The target is ribonuclease P protein component 4 from Candidatus Woesearchaeota.

Target sequence: MLNKFKVRKEKLKKQARIDISNFMKLAKESFKDDKAKSNRCVRKARRLAMKHNIRLNSSIKKRFCKHCYSYLVPSENLRIRTREGKLVYYCLDCKKYMRFPIKKII

Starting minibinder: MSEEQKRLYREVLEEMKKIADFSPKELYRQIEKLMREKVARGVSLDDIELAFNMAEHEVYSPDFEKGYIVENIIAQLIMKLMKEQAQ

Co-folded model of the target and the binder:
């Protein structure tokens, strides 16, 4: 019975990862026409991750403000600058900063 | 955004769509080429940074993992070009 429980939990976690990705996609698609829906989709994705103990990677974390959970779109509500070897995000919705190291890809 | 910045964004967006599926190594080469062309034309690095980050967000937002890679390529290249202009 423990094997059945573990298999079911892993299946639910796989589905949750798909659902998280889809909510983030909906957040992007909704931003221009319904910003409130966009932000609700971010909160839904985050709630699913917490429910299933899924660690959001940096690529998803950079798509929303960690302070106010607004979906972030450059020029609209996000200002991105490279300063002192770091990526600096400024959220125009809550006026707070996020700083990220620049990862050397090549 | 100014009308000039909007025109630059549309230009970069179309360029990025053409190379969207390239490997990270080829993306670095192509984005550097495009940025240097715009610098030679007199476009400021601030305007280049804005246009490329907006285009990355539009092109790669459904594929956030590749978007993360491309965002870092853009940042690396902007930092490189800033150092060159400071010399």
């Amino acid at each position: 019975m423990l094997n059945k429980f573990k298999v079911r939990k892993e299946k639910l976690k796989k589905q949750a990862r798909i659902d998280i990705s889809n909510f983030m996609k909906l957040a992007k698609e909704s931003f221009k026409d319904d910003k409130a829906k966009s932000n609700r989709c971010v909160r839904k994705a985050r709630r699913l991750a917490m429910k299933h103990n899924i660690r959001l990677n940096s690529s998803i974390k950079k798509r929303f403000c960690k302070h106010c959970y607004s979906y972030l779109v450059p020029s609209e509500n996000l200002r991105i600058r490279t300063r002192e070897g770091k990526l600096v995000y400024y959220c125009l919705d809550c006026k707070k900063y996020m700083r990220f190291p620049i990862k050397k890809i090549i | 955004m100014s009308e000039e910045q909007k025109r630059l964004y549309r230009e970069v967006l179309e360029e990025m769509k053409k190379i969207a599926d390239f490997s990270p190594k080829e993306l670095y080469r192509q984005i550097e080429k495009l940025m240097r062309e715009k610098v030679a034309r007199g476009v400021s690095l601030d305007d280049i940074e804005l246009a490329f980050n907006m285009a990355e967000h539009e092109v790669y937002s459904p594929d956030f993992e590749k978007g993360y890679i491309v965002e870092n390529i853009i940042a690396q290249l902007i930092m490189k070009l800033m150092k060159e202009q400071a010399q």

Every structure and binding outcome here is computed; none has been measured.

## Round 1: M54L

Can we make M54L without losing binding? No, predicted binding drops. Met54, on the binder's third helix, rests against target Pro74 and Ser75. The shorter, branched leucine keeps only Pro74, so reach probably matters here. The starting design remains the incumbent, our best so far.

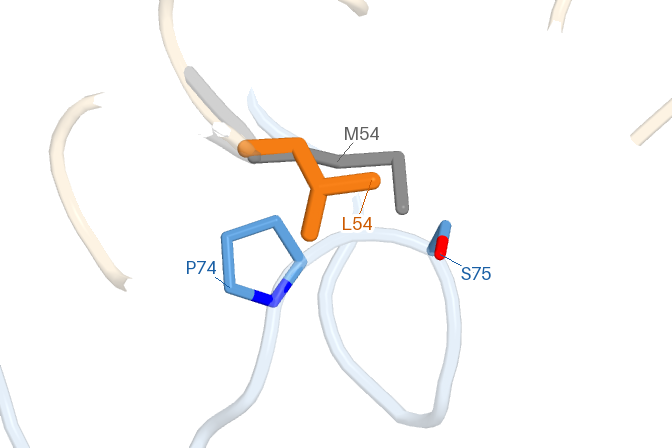
M54L beside target Pro74 and Ser75, with the old side chain gray, the new one orange and target residues blue. Here and below, any dashes link polar atoms that lie close in one sampled model; the discussion ignores those that don't recur across predictions.

## Round 2: N72G

Does N72G make a stronger binder, a weaker one, or no difference? A weaker one, by prediction. On helix 4, binder Asn72 hydrogen-bonds to the backbone of target Lys103 and lies against Lys103 and Ile105. Glycine, lacking a side chain, only grazes this stretch, and binder Ile69 also loses contact with Ile105.

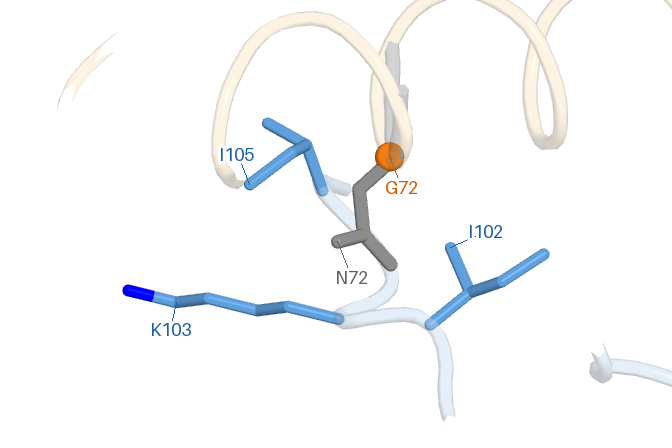
N72G near target Ile102, Lys103 and Ile105, with the old binder overlaid on the new pose.

## Round 3: I73M

Is I73M a help, a hindrance, or neither? Neither, the prediction says. Binder Ile73, on helix 4, only brushes target Ile105. Flexible methionine settles against it, but the closer contact brings no clear benefit, and isoleucine stays.

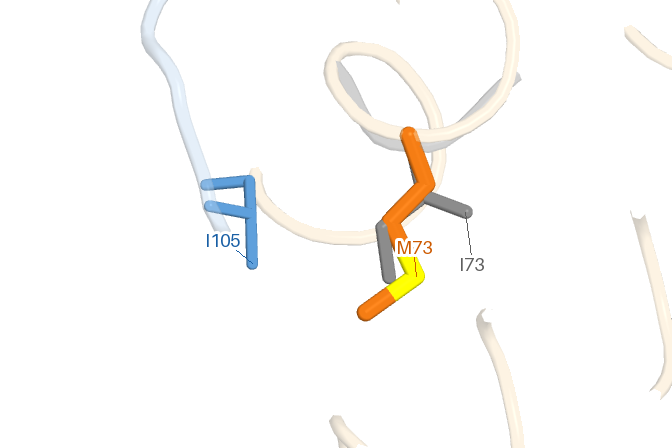
I73M beside target Ile105.

## Round 4: A75V

Does A75V retain, exceed, or fall short of the incumbent's binding? It is predicted to fall far short. Binder Ala75, on helix 4, tucks against target Leu87 and Ile102. With valine, the binder cannot be placed reliably on the target. There may be no room for a branched side chain.

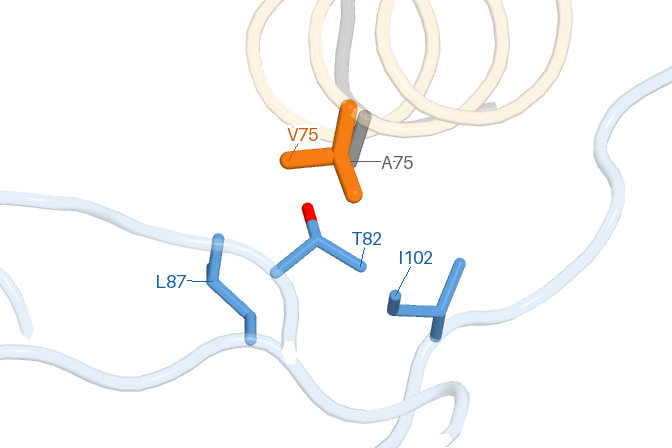
A75V with target Thr82, Leu87 and Ile102.

## Round 5: L50W

Is L50W safe for binding? No, binding is expected to drop. Binder Leu50, on helix 3, skims target Ser75, whereas tryptophan hydrogen-bonds to it. That gain doesn't explain the decline, though the bulky ring may be awkward to accommodate.

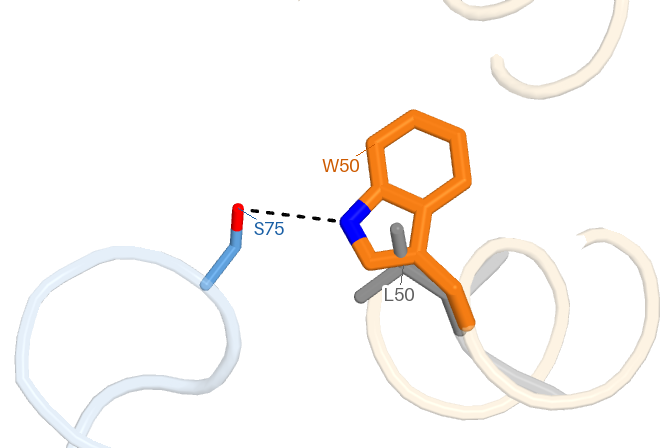
L50W beside target Ser75.

## Round 6: F64V

Where does F64V belong: stronger, weaker, or unchanged? Much weaker, as computed. Binder Phe64, on helix 4, spreads its ring across target Met24, Ser59 and Arg63; valine reaches only Ser59. Binder Tyr68 and Glu71 also lose their packing against target Lys62 and Tyr89, respectively, suggesting that the ring helps seat the helix.

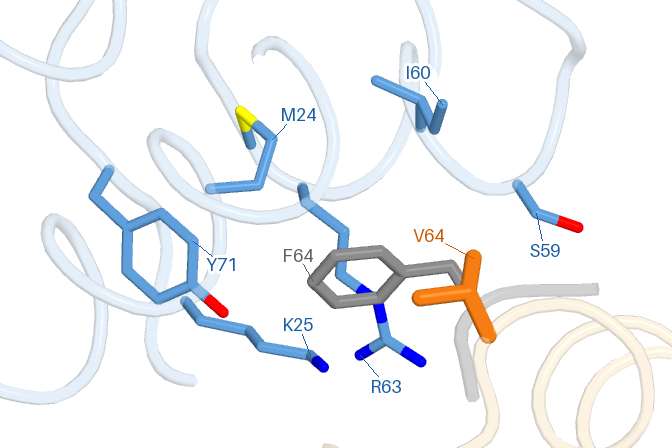
F64V among target residues including Met24, Ser59, Ile60 and Arg63.

## Round 7: E71L

What's the verdict on E71L? A predicted help, giving us a new incumbent. Binder Glu71, on helix 4, forms a salt bridge with target Lys62, packs against Leu87 and Tyr89, and hydrogen-bonds to Tyr89. Leucine trades all this for packing on Lys62 and Leu87, while binder His57 gains contact with target Lys28. Burying a charge is costly, so leucine may better suit the greasy surface of Leu87 and the lysine's carbon stem.

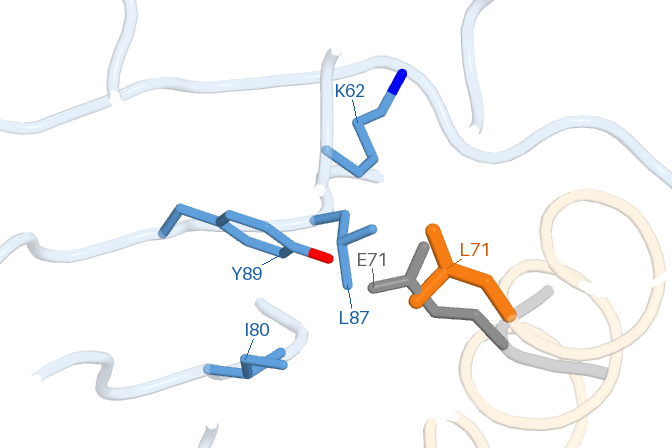
E71L with target Lys62, Ile80, Leu87 and Tyr89.

## Round 8: A75T

Does A75T match, beat, or trail the new incumbent? It trails badly in predicted binding. Binder Ala75 now sits against target Ile102, and threonine leaves no trustworthy model of the complex. Polar threonine and nonpolar valine share a branched shape, which points to crowding as the common problem.

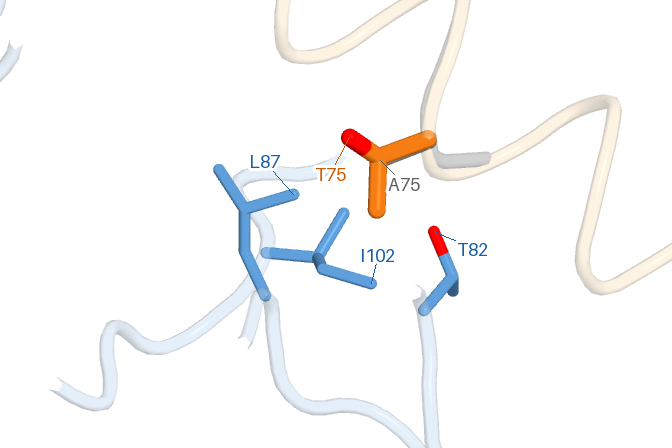
A75T overlaid on the earlier design's pose, with target Thr82, Leu87 and Ile102.

## Round 9: H57F

Can we order H57F without worrying about binding? No, predicted binding drops sharply. Binder His57, on helix 3, contacts target Lys28, Arg63, Tyr71, Val73 and Pro74, and hydrogen-bonds to Tyr71. Phenylalanine loses Lys28 and Tyr71, and binder Glu58 loses its backbone hydrogen bond to Lys28. The site seems to prefer a smaller ring with polar nitrogens.

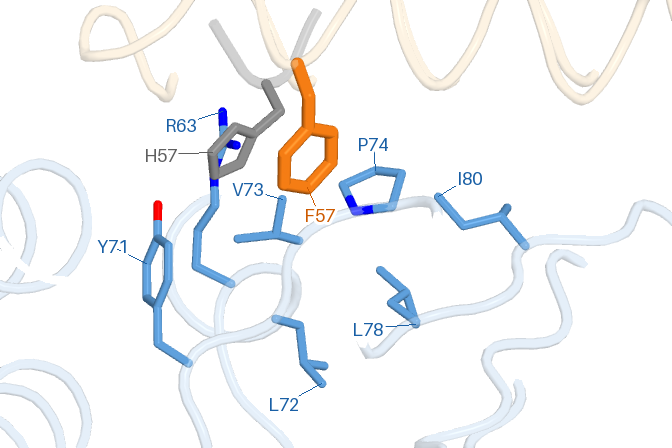
H57F among target residues including Arg63, Tyr71, Val73 and Pro74.

## Round 10: P24A

Which bin takes P24A: stronger, weaker, or no change? Far weaker, by prediction. At this spot on binder helix 2, proline and alanine alike hardly reach target Ile105, so direct contact offers no explanation. Elsewhere, binder Glu58 loses its backbone bond to target Lys28 and binder Phe64 leaves target Ile60, although binder Ala75 gains target Leu87. Proline's rigidity may help position the helices.

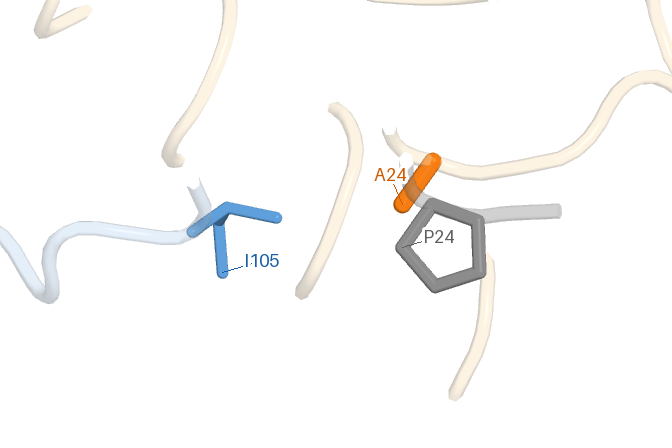
P24A near target Ile105.

## Round 11: N72Q

Does N72Q help, hinder, or do neither? Neither, as modelled, so asparagine stays. Glutamine preserves the bond to target Lys103's backbone and the packing on Lys103 and Ile105. Binder Gln76 switches its hydrogen bond from the backbone of target Ile105 to that of Lys103. Either amide apparently supplies what glycine cannot.

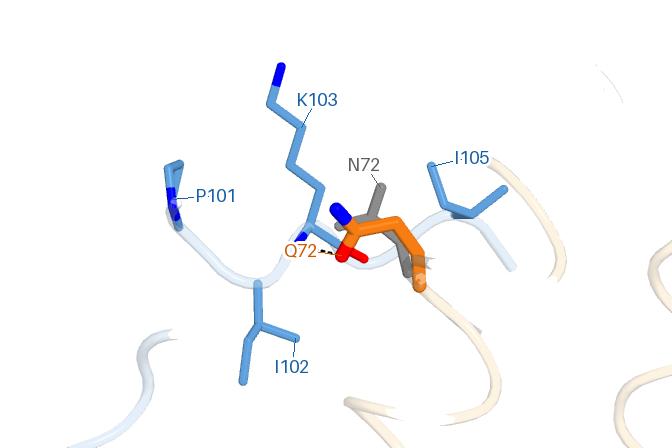
N72Q with target Pro101, Ile102, Lys103 and Ile105.

## Round 12: I78S

How does I78S compare with the incumbent? It retains predicted binding, without earning a place. Binder Ile78, on helix 4, makes only glancing contact with target Thr82, as does serine. Binder Asp46 gains a salt bridge to target Arg83, perhaps offsetting packing lost by binder Glu49 and His57.

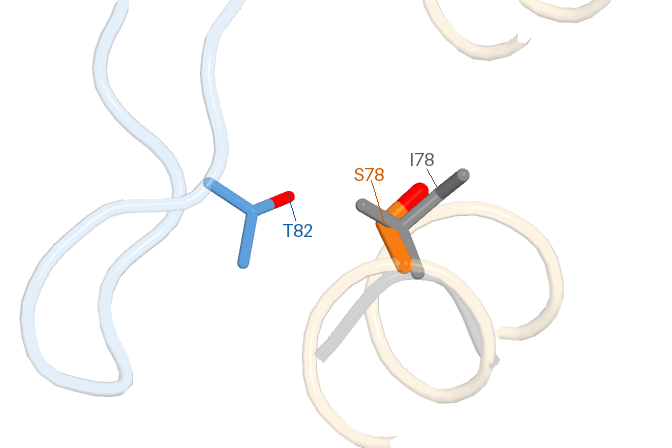
I78S beside target Thr82.

## Round 13: E58Q

Can we make E58Q and keep binding? Yes, it is expected to hold steady. Binder Glu58, on helix 3, engages target Lys28 through a backbone hydrogen bond and a salt bridge. Neutral glutamine keeps just the backbone bond, so the charge looks dispensable. The incumbent stands.

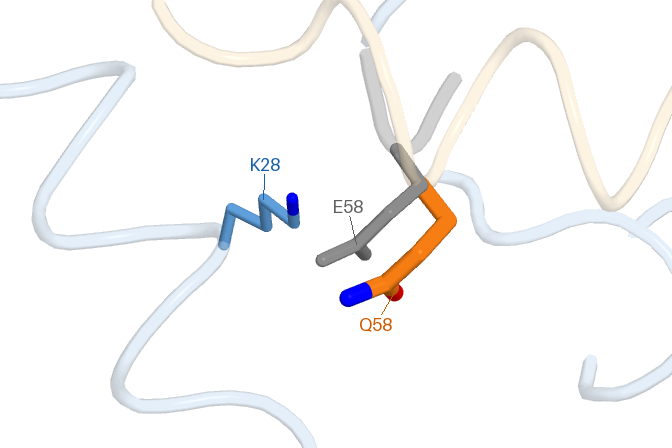
E58Q beside target Lys28.

## Round 14: M82Q

Is the M82Q binder stronger, weaker, or the same? Stronger, by prediction, and it becomes the incumbent. Binder Met82, late in helix 4, scarcely meets target Thr82. Glutamine is similar in length, but its amide hydrogen-bonds to that residue's backbone. This plausibly outweighs losing binder His57's packing on target Arg63 and binder Glu58's salt bridge.

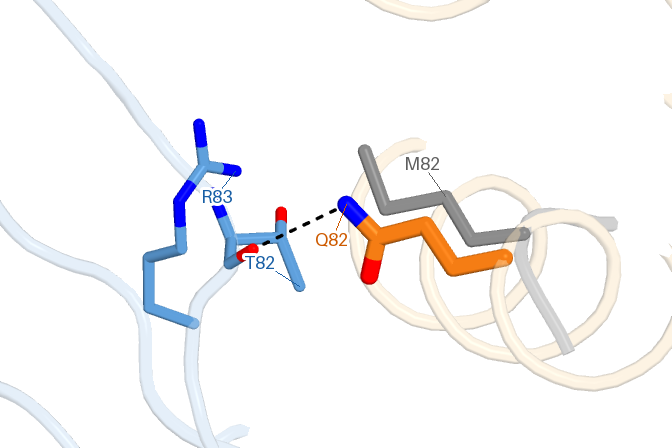
M82Q with target Thr82 and Arg83.

## Round 15: Q76L

And Q76L: help, hindrance, or neither? Neither, in predicted binding, so the swap is set aside. Binder Gln76, on helix 4, lies against target Lys104 and hydrogen-bonds to Ile105's backbone. Leucine keeps Lys104 and exchanges the bond for nonpolar contact with target Ile102. Elsewhere, new polar contacts to target Lys28 accompany lost packing by binder Lys25 and Met79, and the changes seem to cancel.

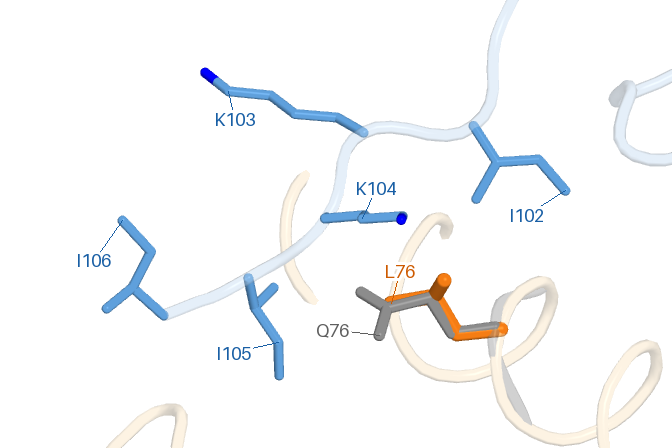
Q76L alongside target Ile102 through Ile106.

## Round 16: S61P

Does S61P retain, exceed, or fall short of the incumbent's binding? It is predicted to exceed it, and is carried forward. Binder Ser61, in the loop between helices 3 and 4, rests on target Lys28. Proline keeps that contact, adds a backbone hydrogen bond to Lys28 and reaches target Arg63. Binder His57 also gains a backbone bond to Lys28, and binder Pro62 meets target Lys25. Proline may hold the loop in a shape that fits.

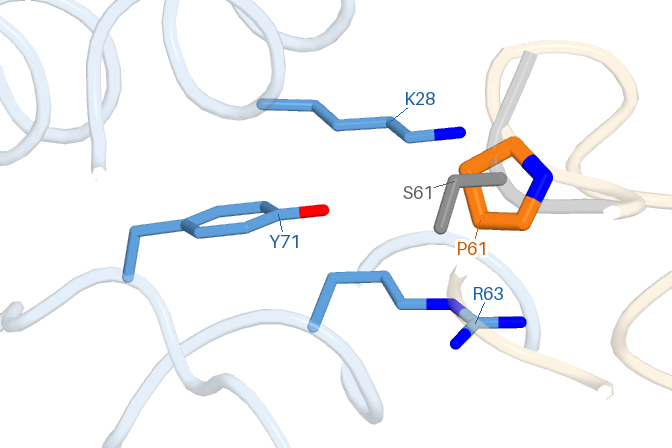
S61P with target Lys28, Arg63 and Tyr71.

## Round 17: E65D

Can we order E65D without sacrificing binding? Yes, predicted binding holds, though the incumbent stays. Binder Glu65, on helix 4, hydrogen-bonds to target Asn57 and Ser59; the shorter aspartate merely brushes Asn57. Contacts around binder His57 and the loop also rearrange, so either they compensate or the lost bonds contribute little.

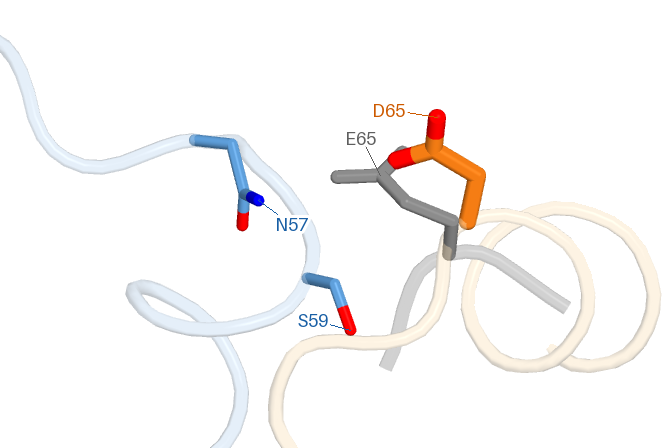
E65D near target Asn57 and Ser59.

## What this target wants

The best design carries E71L/M82Q/S61P. Its predicted binding is far better than the starting design's, and its interface is modelled with confidence.

Final sequence: MSEEQKRLYREVLEEMKKIADFSPKELYRQIEKLMREKVARGVSLDDIELAFNMAEHEVYPPDFEKGYIVLNIIAQLIMKLQKEQAQ

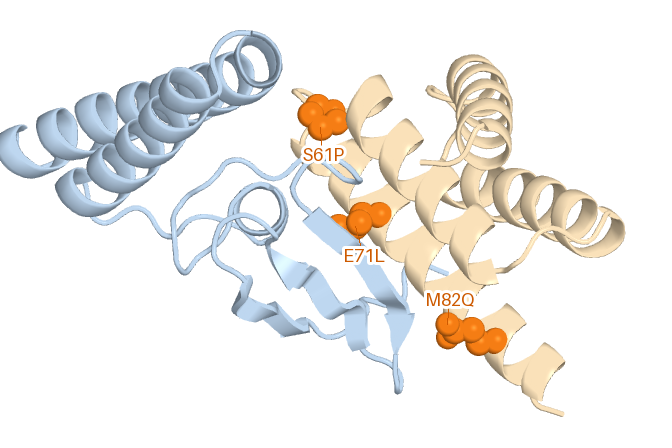
The final complex, with the target pale blue, the binder pale orange and the side chains changed by E71L/M82Q/S61P as orange spheres.

Binder helices 3 and 4 and their connecting loop carry most of the interface. The predictions favor a polar histidine ring at binder position 57, a broad phenylalanine at 64, a tiny alanine at 75, methionine's reach at 54, and an amide at 72 to meet the target backbone. They reward nonpolar leucine at 71, hydrogen-bonding glutamine at 82 and rigid proline at 61, and they favor keeping Pro24 despite its minimal contact.

The swaps tried at binder positions 58, 65, 73, 76 and 78 make little predicted difference. What the predictions advise against is branching at 75, trimming the side chain at 54, 64 or 72, replacing His57 with a nonpolar ring, and putting bulky tryptophan at 50, even when it brings a new hydrogen bond.